User: The target is a DUF1878 domain-containing protein from an unclassified Exiguobacterium: MQKELELLKYQITLLKQMVNIDEMPFNDFLIDHDISKEQHKWIIDVMKILNYRFSYVKDSTDDYYNSVTDQFLEDYQFTGIDFNQFFEIKLPTFKEFDAVISKNLPADMENLYILTVMKNQKMFKELCTHLIDDSKN

The starting binder is an antibody Fv: VH: EVKLLESGGGLVQPGGSQKLSCAASGFDIFESWISWVRQAPGKGLEWIGEIYARDGKTNYTPSLKDKFIISRDNAKNTLYLQMSKVRSEDTALYYCARLKWSENQYWGQGTTLTVSS VL: DIVMTQAAFSNPVTLGTSASISCRSSKSLQDLDWNSQFYWYLQKPGQSPQLLIYQQFFPASGVPDRFSSSGSGTDFTLRISRVEAEDVGVYYCAQRHGPHFTFGGGTKLEIK

Here is the predicted structure of the unmutated complex.
Amino acid sequence: MQKELELLKYQITLLKQMVNIDEMPFNDFLIDHDISKEQHKWIIDVMKILNYRFSYVKDSTDDYYNSVTDQFLEDYQFTGIDFNQFFEIKLPTFKEFDAVISKNLPADMENLYILTVMKNQKMFKELCTHLIDDSKN
Amino acid sequence: EVKLLESGGGLVQPGGSQKLSCAASGFDIFESWISWVRQAPGKGLEWIGEIYARDGKTNYTPSLKDKFIISRDNAKNTLYLQMSKVRSEDTALYYCARLKWSENQYWGQGTTLTVSS
Amino acid sequence: DIVMTQAAFSNPVTLGTSASISCRSSKSLQDLDWNSQFYWYLQKPGQSPQLLIYQQFFPASGVPDRFSSSGSGTDFTLRISRVEAEDVGVYYCAQRHGPHFTFGGGTKLEIK
Repeated sequence: MQKELELLKYQITLLKQMVNIDEMPFNDFLIDHDISKEQHKWIIDVMKILNYRFSYVKDSTDDYYNSVTDQFLEDYQFTGIDFNQFFEIKLPTFKEFDAVISKNLPADMENLYILTVMKNQKMFKELCTHLIDDSKN
Repeated sequence: EVKLLESGGGLVQPGGSQKLSCAASGFDIFESWISWVRQAPGKGLEWIGEIYARDGKTNYTPSLKDKFIISRDNAKNTLYLQMSKVRSEDTALYYCARLKWSENQYWGQGTTLTVSS
Repeated sequence: DIVMTQAAFSNPVTLGTSASISCRSSKSLQDLDWNSQFYWYLQKPGQSPQLLIYQQFFPASGVPDRFSSSGSGTDFTLRISRVEAEDVGVYYCAQRHGPHFTFGGGTKLEIK
């Protein structure tokens, strides 16, 4: 009912006034851009793959990566996206991040901002710093 | 429907050996990590270890590594937990579980091992 | 290794009120690489464990909206609003970092 939706929107506004949004900029981003549970999970799962690749450059003997990529494929093979290059063990680039993450997010999303708010919330901090720096090339 | 069915429990004398089985149905174990978890009577859950069925690689809780051997038979779609030198502390309900990083987790009902004193 | 610590019993609650179950890790999960995973499980009497929360944030499919997870670093809380009789059981936190999976000791939910 339209009246119930307007009440919920008002209550959300009141709740945002009661919290320190500066401490939780990624969560604020999720709210402000109407990010669904599925889109939220997608952002996290993409970053987890890239973070394994980013960390794995230092230790190429981590056999657990195959389990991570197999779980990723089980969750996302329905999309029809070809993830072969995405799983390759090499230093991630911003172009790669931008192209992949956009597949399951709103078309006009500024994906560099996702990295900024995640970094400011101390999520994937080193990876985010790397990808932000790479975006300047 | 995905199912995991443990078997091979029962009564074992201290110092003996036992091999538990986990028969999987509704999915192929080949591309899966499958875990063994135990629960002593009145106690909490304890992760024992896991195996990747494709290549047989295993990971164990470090303190339990010398007591347990996890193996599989891909043709039978079955995992195994081999125990040696069992003690009364090994009396527990033993689960196999598919513990993924996502919400798609599956647990068996467990099989009880009793080590008689 | 990471140790997950829980009290053996919750503070007793009246049906229809809120309960909180705490979990503490021996190391900050934010100080590890973010690939660490955090979970909540419920084991009802006589049943296998069931997943409630995965990846710290996400309720598993079919979990009522009265279950929520909060916390970060070393301190995590499962909150249950409007506790029902079916919520009785033992609640486990768990984490995975790399190849190792660790359960907390479990917290039994008590009803007054």

Where does it sit?

Reply: On a largely helical surface. The heavy chain meets the target between Asp63 and Glu74, while the light chain covers Lys37 to Asp45 and reaches Tyr64. Numbering is sequential along each chain. All structures and binding effects here are predicted, not measured.

User: The first round swaps heavy-chain Tyr52 to His, plus light-chain Asn35 to Met, Phe57 to Thr and Arg96 to Met. What happens?

Reply: Predicted binding is weaker, so the start remains the running best. Originally, heavy-chain Tyr52 hydrogen-bonds to target Asp70, and light-chain Arg96 to target Tyr64. Methionine cannot replace arginine as a donor, which may matter, but the variant's placement is too uncertain to tell.

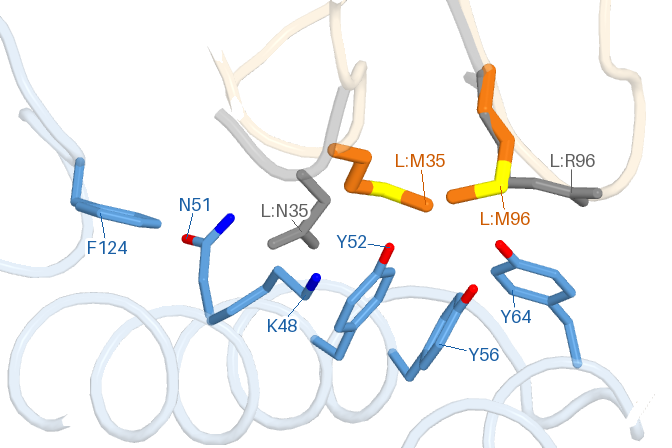
Light-chain Asn35 to Met and Arg96 to Met near target Asn51 and Tyr64, with old side chains gray, new ones orange and target residues blue. Dashes in these pictures mark polar contacts in a single prediction; a bond that most other predictions lack is treated as absent in the text.

User: What about heavy-chain Lys100 to Arg with light-chain Ser36 to Glu?

Reply: Predicted affinity rises, and both swaps enter the running best. Arg100 keeps lysine's salt bridge to target Glu74 and adds a hydrogen bond to the backbone of Gln71, plausibly because its broader head offers more donors. Glu36 grazes target Lys48, and heavy-chain Trp101 gains a hydrogen bond to target Asp75. Either swap could be responsible.

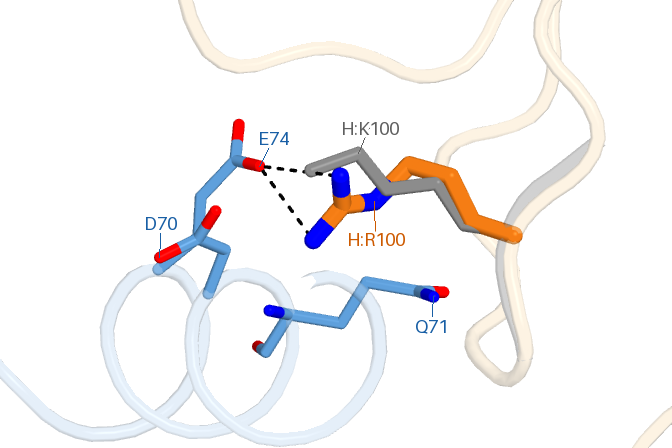
Heavy-chain Lys100 to Arg beside target Gln71 and Glu74.

User: And heavy-chain Trp33 to Gln and Trp101 to Val, with light-chain Asn35 to Met and Gln55 to Tyr?

Reply: This is a much poorer predicted binder, with no reliable placement. In the running best, Trp101 lies against target Asp45, Lys48, Val68, Gln71 and Phe72, a span valine probably cannot fill. Hydrogen bonds from Trp33 to target Ser67 and Gln55 to target Asp45 are also at stake.

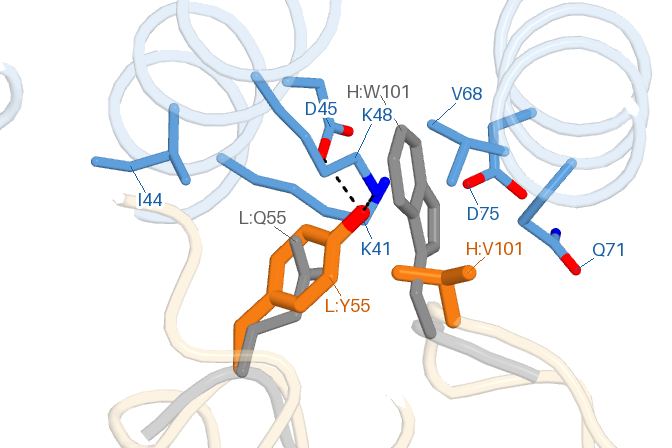
Heavy-chain Trp101 to Val and light-chain Gln55 to Tyr near target Asp45, Val68 and Gln71.

User: How about heavy-chain Lys57 to Ala, with light-chain Gln30 to Glu, Asp33 to Asn and Asn35 to Asp?

Reply: The modelled interaction gets weaker. Alanine loses the salt bridge to target Asp63, and Asn33 lacks aspartate's hydrogen bond to target Ser55. Heavy-chain hydrogen bonds to target Ser67, Asp70 and Asp75 also disappear, suggesting a wider disturbance.

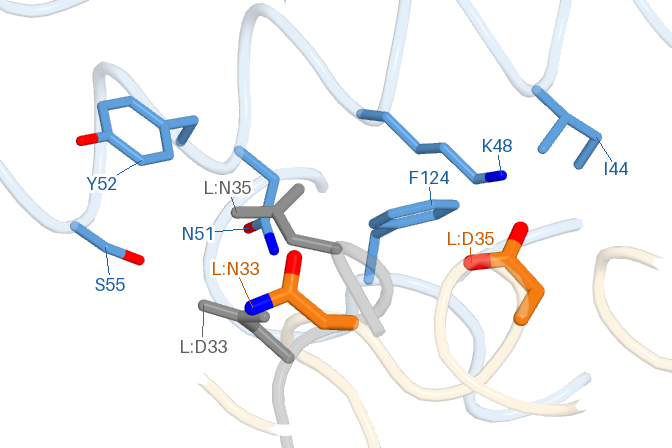
Light-chain Asp33 to Asn and Asn35 to Asp near target Asn51 and Ser55.

User: What comes of heavy-chain Tyr52 to Glu, with light-chain Gly98 to Arg, Pro99 to Ala and His100 to Leu?

Reply: Predicted binding is stronger, and all four swaps carry forward. Where glycine only brushed target Tyr64, light-chain Arg98 forms a salt bridge with target Asp62. Glu52 trades a hydrogen bond to target Asp70 for a like-charge approach, but heavy-chain Arg54 now pairs with that aspartate. The new bridges may outweigh the repulsion.

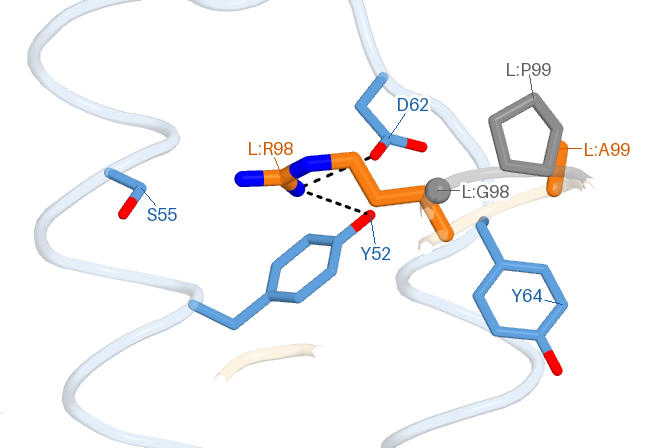
Light-chain Gly98 to Arg and Pro99 to Ala near target Asp62 and Tyr64.

User: And heavy-chain Glu31 to Asn alone?

Reply: The swap is predicted to be harmless but brings no gain, so Glu31 stays. Neither side chain holds a steady contact with the target.

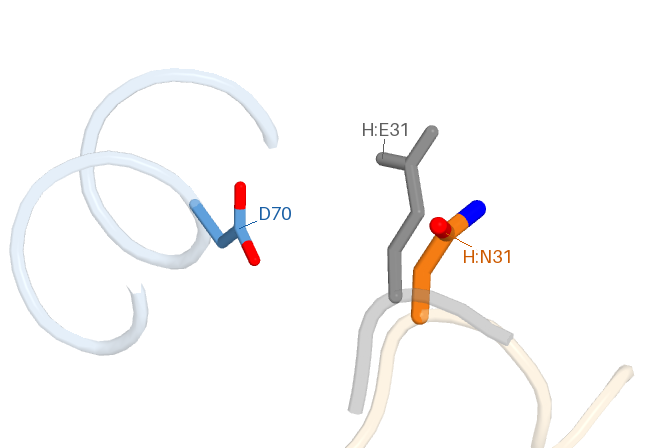
Heavy-chain Glu31 to Asn, shown with target Asp70.

User: What about heavy-chain Trp101 to Lys with light-chain Tyr54 to Gln?

Reply: Predicted affinity falls sharply, and no dependable arrangement emerges. The swaps remove the tryptophan's broad packing surface and the tyrosine ring resting on target Lys41. Flexible polar side chains are probably poor substitutes, though their effects cannot be separated.

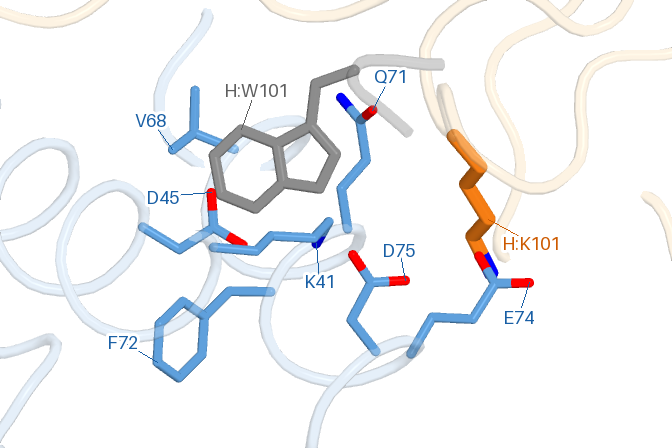
Heavy-chain Trp101 to Lys, overlaid on the earlier design's pose, near target Val68, Gln71 and Phe72.

User: How does heavy-chain Arg54 to Glu fare?

Reply: It is predicted to be harmful. The salt bridge to target Asp70 vanishes, and glutamate finds no lasting partner, consistent with this acidic spot preferring a positive charge.

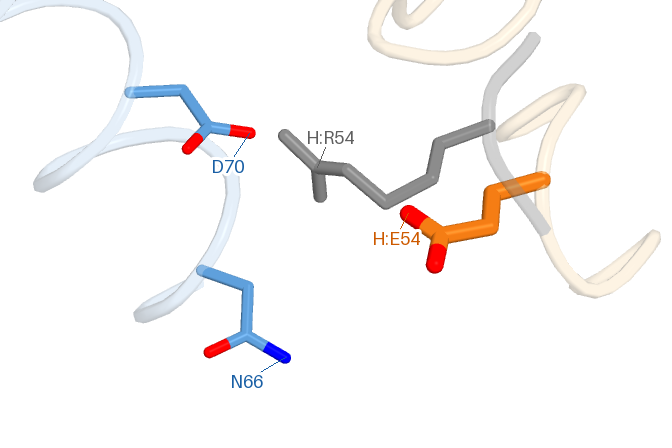
Heavy-chain Arg54 to Glu near target Asn66 and Asp70.

User: And heavy-chain Trp33 to Pro?

Reply: This is a better predicted binder and becomes the running best. Proline gives up the hydrogen bond to target Ser67 but nestles against both Ser67 and Gln71. Light-chain Ala99 now presses on target Tyr64, and heavy-chain Glu52 no longer crowds target Asp70. The compact ring may let the surrounding loops settle more comfortably.

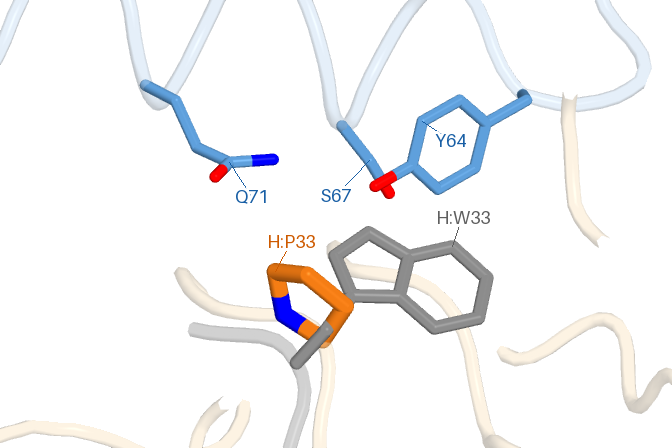
Heavy-chain Trp33 to Pro beside target Tyr64, Ser67 and Gln71.

User: What does light-chain Phe58 to Glu do?

Reply: Predicted binding is far weaker. Phenylalanine lies across target Lys37, His40 and Lys41, whereas glutamate offers only a salt bridge to Lys37. Light-chain Tyr54, Gln55 and Phe57 lose contacts too, so the ring seems to seat this whole region.

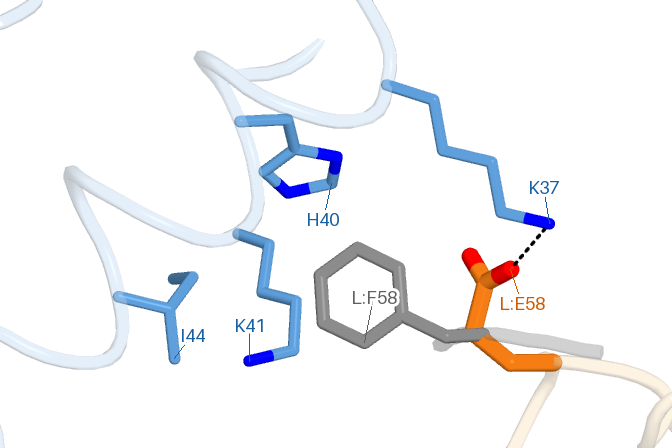
Light-chain Phe58 to Glu near target Lys37, His40 and Lys41.

User: This round has heavy-chain Glu50 to Leu, Glu52 to Asn and Ser102 to Arg, plus light-chain Glu36 to Tyr. The result?

Reply: The modelled interaction gets much weaker, and the new contacts are uncertain. In the running best, Ser102 hydrogen-bonds to target Asp75, Glu52 leans on target Tyr64, and the Glu36 backbone bonds to target Lys48. Arginine might be too bulky despite its suitable charge, but any of the swaps could contribute.

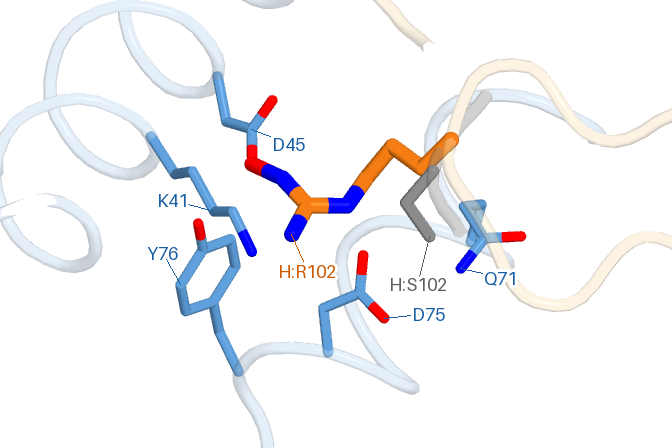
Heavy-chain Ser102 to Arg near target Asp45 and Asp75.

User: What about heavy-chain Pro33 to Leu?

Reply: Predicted affinity is about unchanged, so proline stays. Leucine only skims target Tyr64 and Ser67, light-chain Ala99 loses its packing, and heavy-chain Glu52 again approaches target Asp70. These contacts do not explain why leucine does as well.

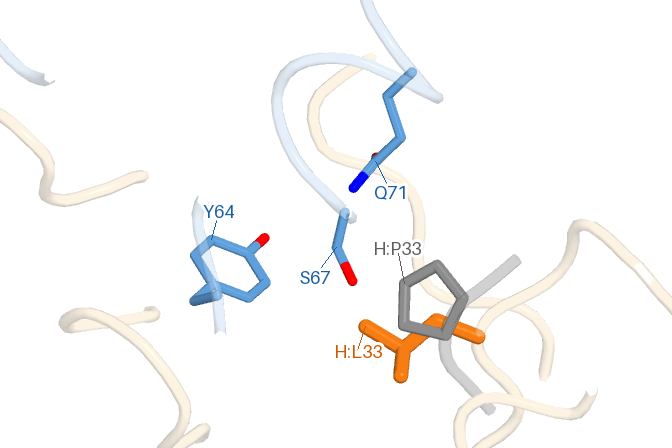
Heavy-chain Pro33 to Leu beside target Tyr64, Ser67 and Gln71.

User: And heavy-chain Glu52 to Ser and Arg100 to Glu, with light-chain Arg96 to Gly and Arg98 to His?

Reply: Together they are predicted to be very harmful, leaving no trustworthy pose. Heavy-chain Arg100 pairs with target Glu74 and Asp75 in the running best, so glutamate would probably be repelled. The swaps also remove light-chain Arg96, which bonds to target Tyr64, and Arg98, which by now bonds to target Tyr56.

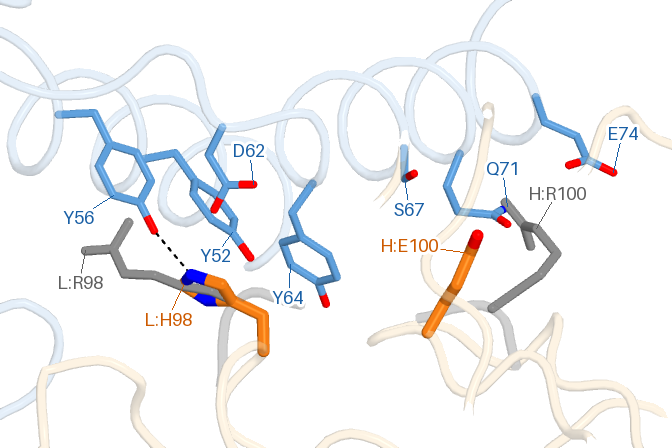
Light-chain Arg98 to His and heavy-chain Arg100 to Glu, with target Tyr56, Gln71 and Glu74.

User: How does light-chain Phe58 to Val fare?

Reply: Predicted affinity falls steeply. Valine scarcely reaches target Lys37 and His40, and light-chain Tyr54 and Ala99 lose their packing. Together with the glutamate result, this suggests that the ring's size and flat shape matter, beyond hydrophobicity alone.

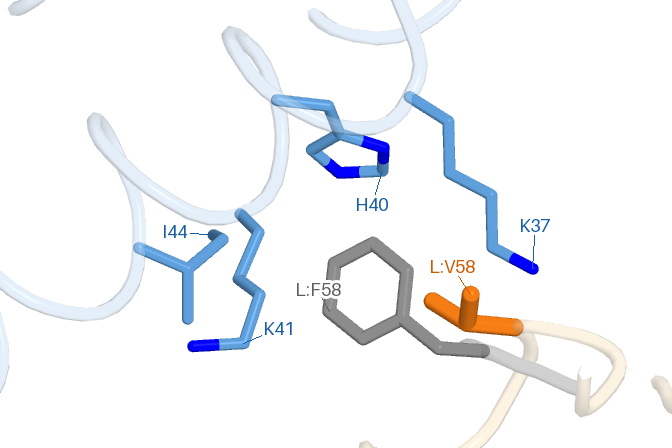
Light-chain Phe58 to Val near target Lys37, His40 and Lys41.

User: What about heavy-chain Arg98 to Ser, with light-chain Gln30 to Arg, Trp34 to Phe and Gln55 to Asp?

Reply: This is a poorer predicted binder. Serine loses the salt bridge to target Glu74. Phe34 lacks tryptophan's hydrogen bond to the target Lys122 backbone and its packing against Met123 and Phe124. Arg30 bonds to that backbone but nears the lysine's positive charge. Asp55 pairs with target Lys48, yet replaces a hydrogen bond to target Asp45 with likely repulsion.

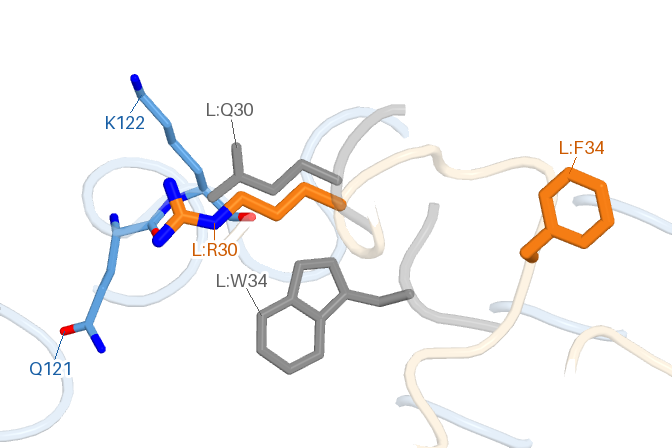
Light-chain Trp34 to Phe and Gln30 to Arg near target Gln121 and Lys122, with the old binder overlaid on the new pose.

User: Which design is best overall?

Reply: The one carrying heavy-chain Trp33 to Pro, Tyr52 to Glu and Lys100 to Arg, with light-chain Ser36 to Glu, Gly98 to Arg, Pro99 to Ala and His100 to Leu. It is a far better predicted binder than the start, with a confidently modelled interface: VH: EVKLLESGGGLVQPGGSQKLSCAASGFDIFESPISWVRQAPGKGLEWIGEIEARDGKTNYTPSLKDKFIISRDNAKNTLYLQMSKVRSEDTALYYCARLRWSENQYWGQGTTLTVSS VL: DIVMTQAAFSNPVTLGTSASISCRSSKSLQDLDWNEQFYWYLQKPGQSPQLLIYQQFFPASGVPDRFSSSGSGTDFTLRISRVEAEDVGVYYCAQRHRALFTFGGGTKLEIK

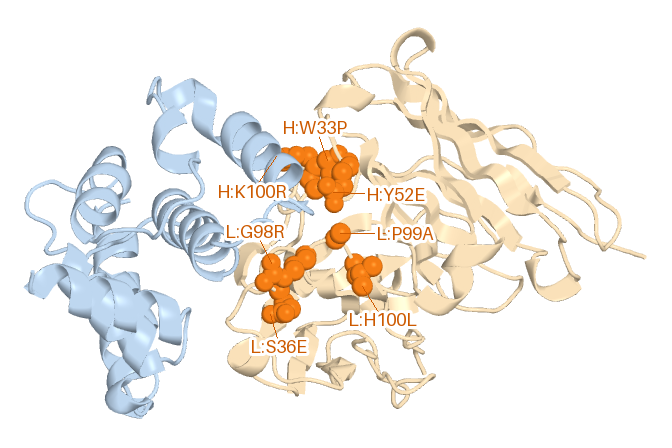
The whole complex, with the target pale blue, the binder pale orange and side chains differing from the start as orange spheres.

User: What does this target want from a binder?

Reply: The predictions favor positive heavy-chain residues facing the target's acids: Lys57 at Asp63, Arg54 at Asp70, Arg98 at Glu74, and Arg100 at Glu74 and Asp75. They favor broad aromatics at light-chain Phe58 and probably heavy-chain Trp101 and light-chain Tyr54 and Trp34. Hydrogen-bond donors appear to suit light-chain Gln55, Arg96 and Arg98 and heavy-chain Ser102, while heavy-chain position 33 seems to prefer proline or leucine to bulky tryptophan.

The evidence is clearest for heavy-chain positions 33 and 54 and light-chain position 58, where single swaps isolate the effect. The predictions argue against putting acids in place of the heavy-chain interface arginines, or trading the anchoring rings for small or charged side chains, even to gain a salt bridge.